# Editing a minibinder against a DUF4351 protein

The target was a DUF4351 domain-containing protein from Sulfurihydrogenibium azorense, or possibly one domain of it. Its binding site was a largely helical, hydrophobic surface with charged residues at one end.

Target sequence: MDLNKISSKRIVKEFYDDICLLSAILTLKNIFKDFNDLKPILRNLLVAETKDCIYIIINYIALAKKDLKTVENILEEVGGKEKMMTLTEKWRIEGLQQGIEEGIKKQLKDDIKEAIEIKFGEVMEDINTKIESIKSVEVLKNIYRTVIKVSTLEELKNYINNL

Starting minibinder, 73 residues: RRRRLSESEAREVREELKSILRLAARQLKKNPIAAEAVVLLIRFVVSRITRRFPDDPDFGDDLRALVADLEDE

Target F15, L21, A24, I25, L28 and Y60 formed the middle of the site, with R10, E14 and D17 at the charged end and F32, L63 and A64 at the other. The binder laid two helices across it, the first presenting E16, L17 and I20, and the second L41, F44, V45, I49 and R52.

All structures and binding effects described here were computed, and none was measured. Each trial began from the working design, meaning the best sequence up to that point.

1. The thing to know about Q27L+F53H is that it left predicted binding about where it was. In the binder's first helix, L27 rested against target F32 just as glutamine had. Binder loop residue 53 had only grazed target E14 and F15, and as histidine it grazed E14 alone. The starting sequence remained the working design.

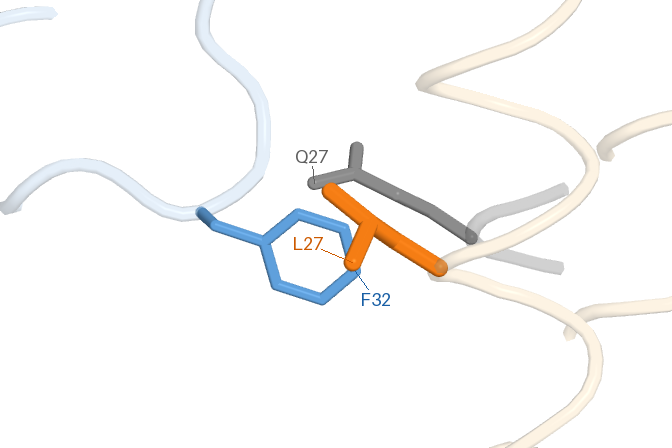
Q27L beside target F32, with the old binder laid onto the new pose, the old side chain gray, the new one orange and the target blue. Throughout, dashed lines are the polar contacts of just the one model drawn; a bond that most other predictions lack is treated as absent in the text.

2. The binder was given K30R+F44Y, and the predicted outcome was an improvement. Binder K30 had no steady partner, whereas R30 lay against target F32. On the second helix, Y44 kept the phenylalanine's contact with target A24 and added target C20 and C53 as the pose shifted. Broader coverage plausibly helped, though neither edit was tested alone. Both entered the working design.

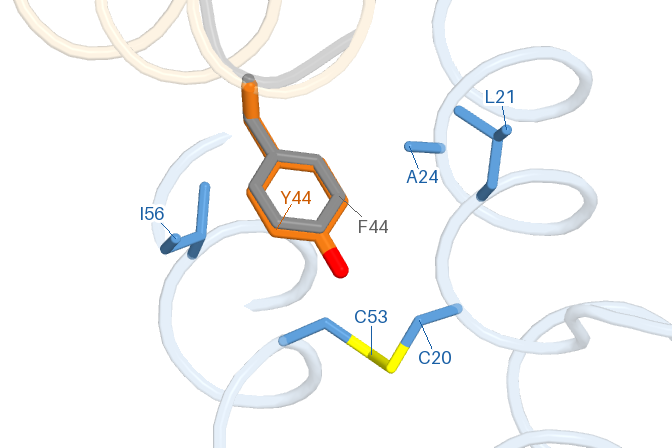
F44Y among target C20, L21, A24, C53 and I56, with the old binder laid onto the new pose.

3. The computed effect of I33H+I42Y on binding was negative. Binder H33 still touched target Q107, and also reached target K66 and hydrogen-bonded to the backbone of target L63. But binder I42 had sat against target L28, and tyrosine found no lasting contact. That hydrophobic loss may have outweighed the polar gain. Neither edit was kept.

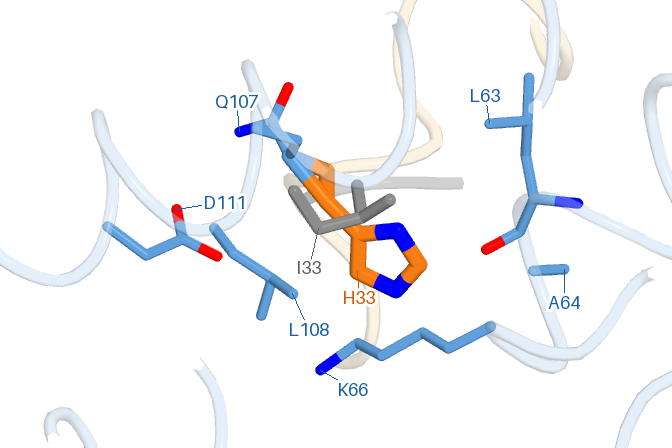
I33H near target L63, K66 and Q107, with the binders overlaid.

4. Predicted affinity for the E12R variant went down. Binder E12, on the first helix, had formed a salt bridge with target R10. Arginine still lay against that residue, but now put two positive charges together, so repulsion was the likely cause. The working design kept glutamate.

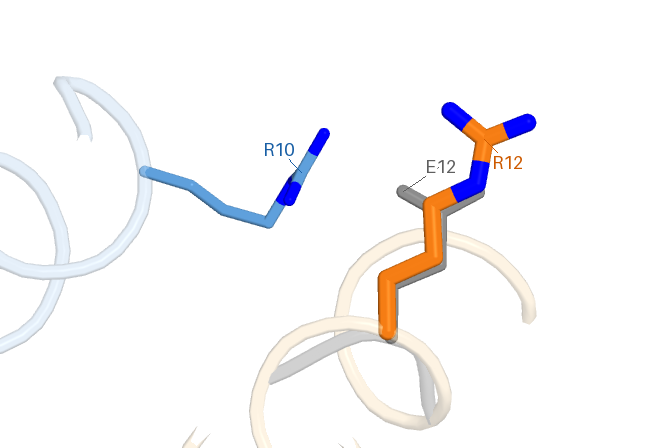
E12R next to target R10, with the binders overlaid.

5. The L5V+E16V variant's engagement with the target was predicted to fade sharply. Binder E16 had hydrogen-bonded to target S8, touched I11 and paired with K29; valine merely brushed target I6. In the binder's opening loop, V5 scarcely reached target E14, where leucine had rested. The pose shifted, and binder L17 and I20 lost target I11 and L28 respectively, suggesting a displaced first helix. Both edits were dropped.

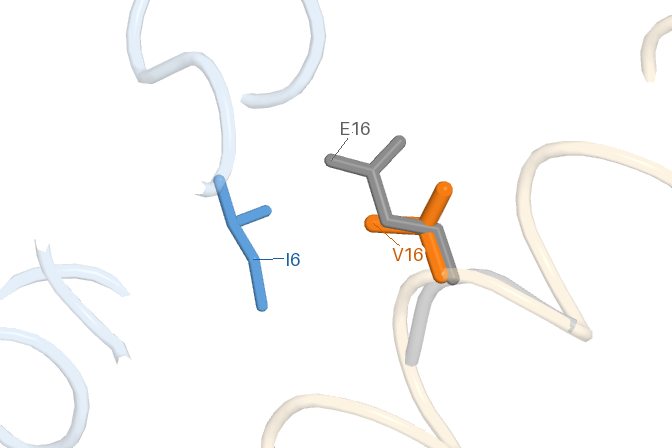
E16V near target I6, with the binders overlaid.

6. The thing to know about L17G+A24K is that it greatly weakened the predicted interaction. Binder L17 had nestled among target I11, F15 and I25, and binder A24 against target L28. The variant could not be placed reliably, so its contacts were unknown. Glycine removes a hydrophobic side chain and destabilizes helices, while lysine brings bulk and charge; either could have been responsible. Neither was retained.

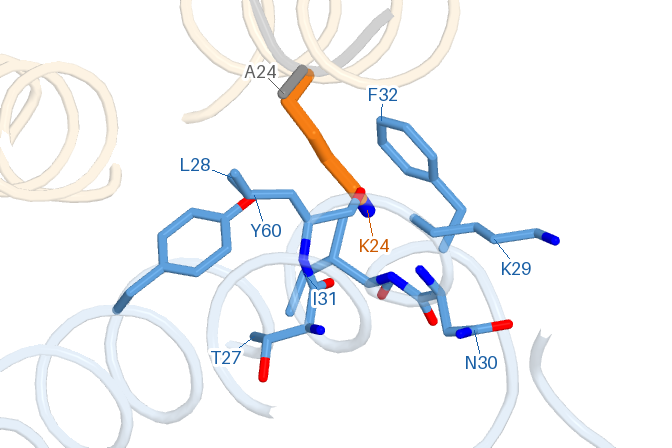
A24K near target L28, F32 and Y60, with the variant laid onto the earlier design's pose.

7. The binder was given L41V+D72A, and the predicted outcome was essentially no change. In the middle of the second helix, V41 still met target A24, L28 and Y60, giving up only the leucine's reach to target I56. Binder position 72, on the third helix, had no steady target contact in either form. A smaller hydrophobe at 41 seemed tolerable, but the working design stood.

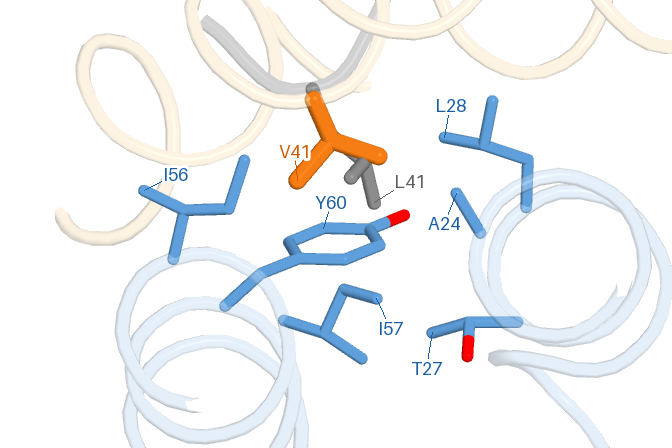
L41V among target A24, L28, I56 and Y60.

8. The modelled effect of A37Y+I49M on binding was strongly negative. On the binder's second helix, Y37 added target L63 and I100 to the alanine's contact with Y60, and M49 met target F15 and L21 as isoleucine had. However, the pose moved, and binder L17 lost target I11 and F15. The large ring may have levered the binder out of place, although methionine could not be excluded. Both edits were discarded.

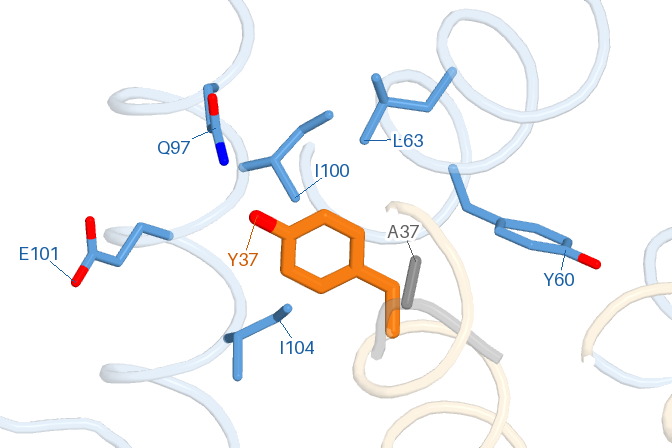
A37Y near target Y60, L63 and I100, with the binders overlaid.

9. Predicted affinity for the V13I+E16Q variant fell. Binder I13 kept target R10 and also reached E14 and F15. One turn along, Q16 exchanged the glutamate's contacts with target S8, I11 and K29 for one with I6. Binder L17 also lost target I11, and binder I49 lost target F15. Removing the charge at 16 may have cost more than the larger residue at 13 supplied. The pair was set aside.

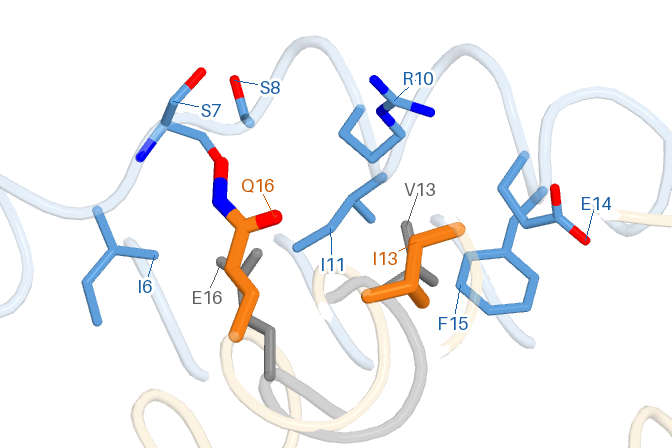
V13I and E16Q with target I6, S8, R10, I11, E14 and F15.

10. The V45W variant's engagement with the target was expected to fade severely. Binder V45 sat at the heart of the interface, against target L21, A24, I25 and L28. Tryptophan touched the same residues, but binder A24 lost target L28 and binder Y44 lost target A24. The indole was probably too large, propping the surfaces apart. Valine stayed.

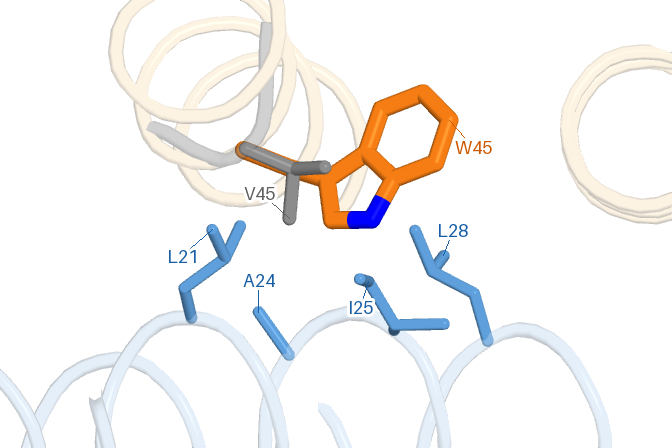
V45W against target L21, A24, I25 and L28.

11. The thing to know about L17Q+F53L is that it left the predicted interaction much weaker. No dependable pose emerged. Binder F53 had only skimmed target E14 and F15, whereas binder L17 had occupied the hydrophobic patch of target I11, F15 and I25. A polar amide would suit that patch poorly. As in trial 6, suspicion fell on losing the leucine, though neither trial isolated it. The edits were dropped.

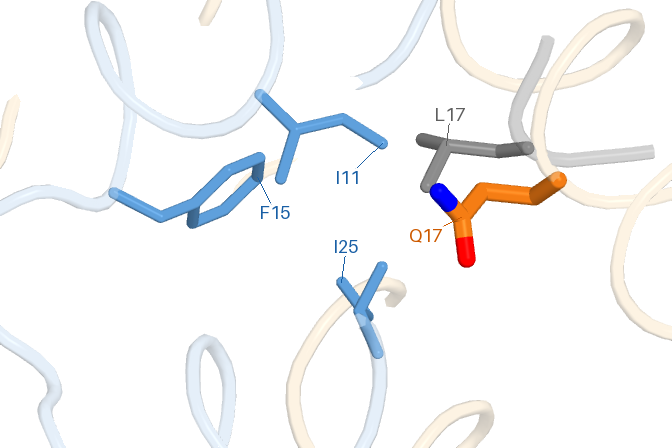
L17Q with target I11, F15 and I25.

12. The binder was given V38A, and the predicted outcome was an improvement. This second-helix position touched target Y60 before and after. Binder L41 gained target T27, and binder E9 formed a salt bridge with target R10, while binder E12 lost its packing against that arginine. Alanine favors helices and takes less room than valine, so it may have let the helix settle better against the target. V38A joined the working design.

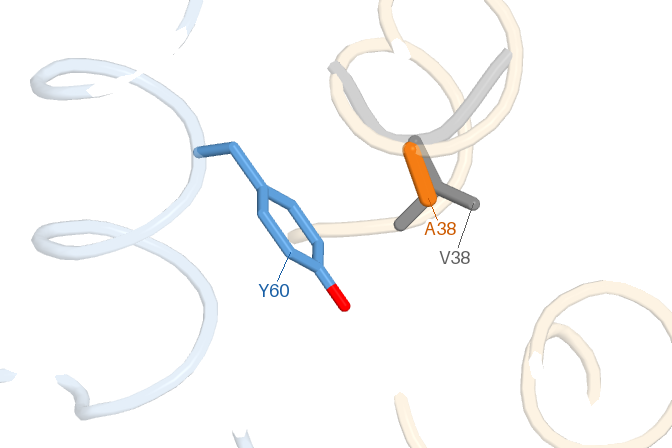
V38A beside target Y60.

13. The computed effect of L5M+S19R on binding was about neutral. Binder L5 had leaned on target K13 and E14, and methionine held neither. Position 19, on the binder's first helix, had no consistent partner as serine or arginine. The loop contact therefore looked dispensable, pointing toward E16V as the likelier problem in trial 5. Neither edit was adopted.

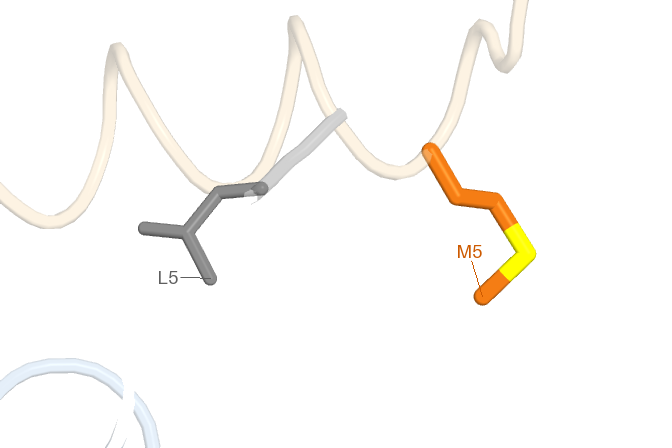
L5M with the binders overlaid and no target residue close enough to draw.

14. Predicted affinity for the I49V variant stayed about the same. Late in the binder's second helix, valine covered target F15 and L21 just as isoleucine had. Both are branched hydrophobes, and this patch apparently did not need the extra carbon. The working design retained I49.

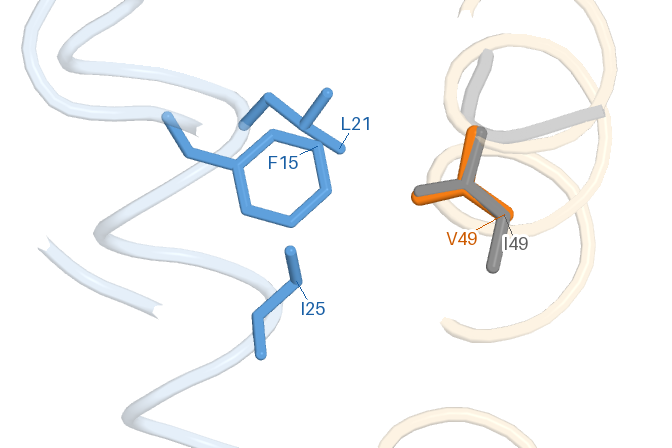
I49V with target F15, L21 and I25.

15. The A24V variant's engagement with the target was predicted to fade. Binder residue 24 touched target L28 in both forms, but earlier in the same helix, E9 lost its salt bridge to target R10 and E16 its hydrogen bond to target S8. Extra bulk at a close contact may have nudged the helix away from those partners. Alanine was kept.

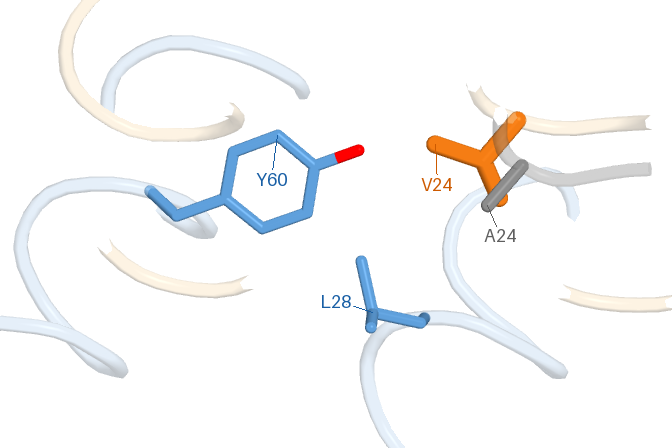
Binder edit A24V near target L28 and Y60.

16. The thing to know about E9V+L40S is that it weakened the modelled interaction. Binder E9 had lain along target R10 and paired with its charge; valine hardly reached it. Binder residue 40 only brushed target I56 as leucine or serine, yet binder I33 lost target L63 and K66, and binder A34 lost target Y60. The missing salt bridge or a loosened second helix could have explained the decline. Neither edit went forward.

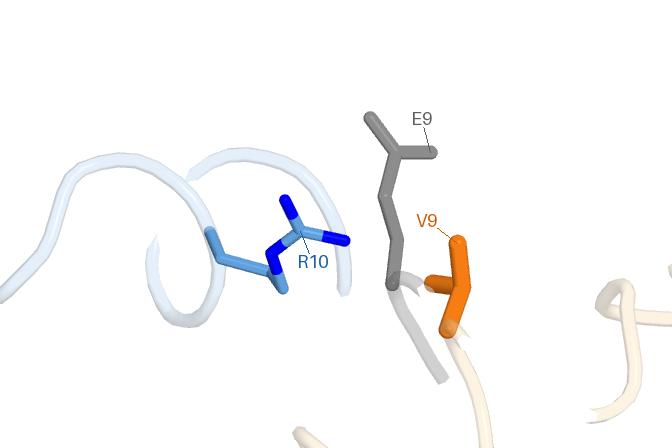
E9V beside target R10.

17. The binder was given E12L+E16D, and the predicted outcome was little change. Binder L12 replaced a salt bridge to target R10 with simple packing. Binder D16 left target S8, I11 and K29, touching target I6 and pairing with R10, which binder E9 released. The aspartate may have compensated, suggesting that an acid at 16 mattered more than its exact partner. The working design was unchanged.

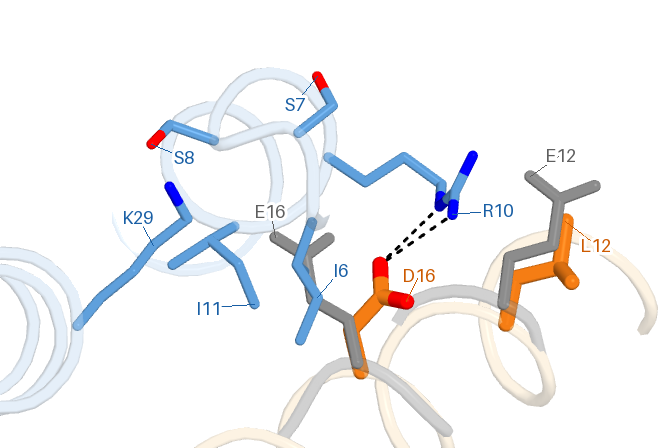
E12L and E16D with target I6, S8, R10, I11 and K29.

18. The computed effect of R1P on binding was roughly neutral. The binder's first residue had no steady contact as arginine and only grazed target Y16 as proline. Binder E9 lost its salt bridge to target R10, while binder E12 gained packing there. The terminus seemed to contribute little, and the edit was not kept.

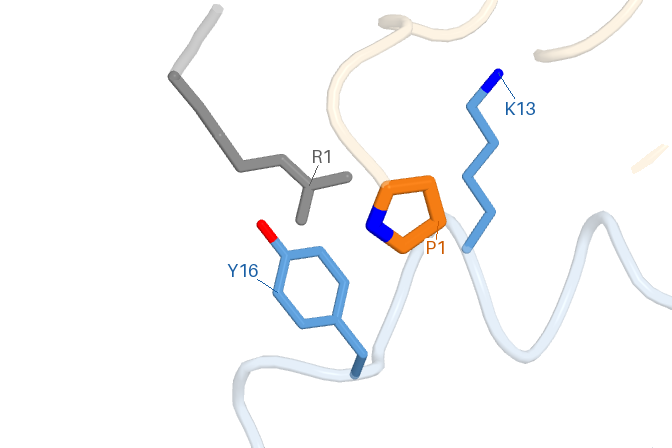
R1P near target K13 and Y16, with the binders overlaid.

19. Predicted affinity for the L41K+Y44Q variant dropped steeply. Binder L41 had spanned target A24, T27, L28, I56 and Y60, of which lysine kept only I56. Binder Y44 had covered target C20 and A24, and glutamine held neither. Placing a charge and an amide on this hydrophobic surface probably undid the central packing, though their shares could not be separated. Both were rejected.

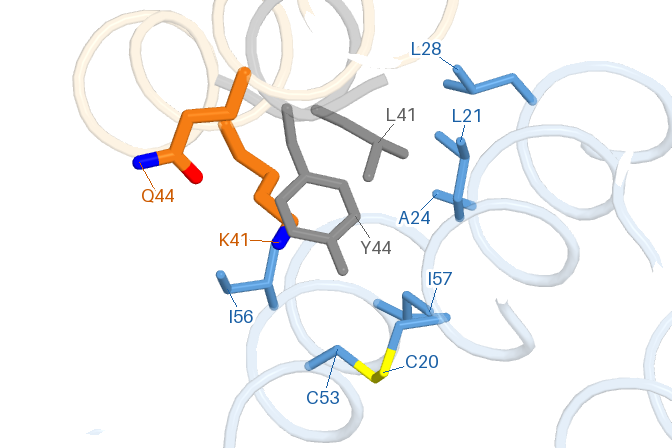
L41K and Y44Q with target C20, A24, L28 and I56.

The best design overall carried K30R+F44Y+V38A, from trials 2 and 12. It was predicted to bind far better than the starting design, and its interface was modelled with confidence.

Final sequence: RRRRLSESEAREVREELKSILRLAARQLKRNPIAAEAAVLLIRYVVSRITRRFPDDPDFGDDLRALVADLEDE

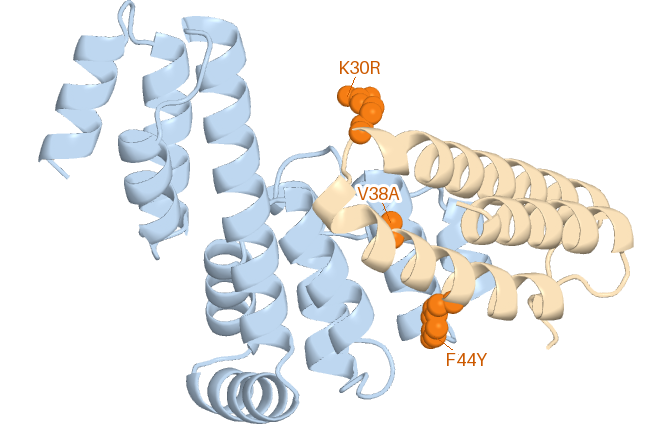
The final complex, with the target pale blue, the binder pale orange and the side chains changed by K30R+F44Y+V38A as orange spheres.

The predictions favored a closely fitted hydrophobic face on the binder: L17 against target I11, F15 and I25, I20 and I42 against target L28, and L41, V45 and I49 along the surface from target Y60 to F15. Valine was tolerated at binder positions 41 and 49. Tyrosine at 44, over target C20 and A24, was favored together with arginine at 30, although that arginine had no steady contact in the final complex.

Small side chains were favored where the helices came close, with alanine at binder position 24 facing target L28, and at 37 and 38 facing target Y60. At the charged end, the predictions favored an acid at binder position 16 and acidic partners for target R10, while binder R48 and R52 paired with target D18, E14 and D17.

They disfavored added bulk at binder positions 24 and 45 and a positive charge at 12. On the less direct evidence of paired edits, they also argued against large rings at 37 and 42, neutral residues at 16, and any loss of hydrophobic character at 17, 41 and 44.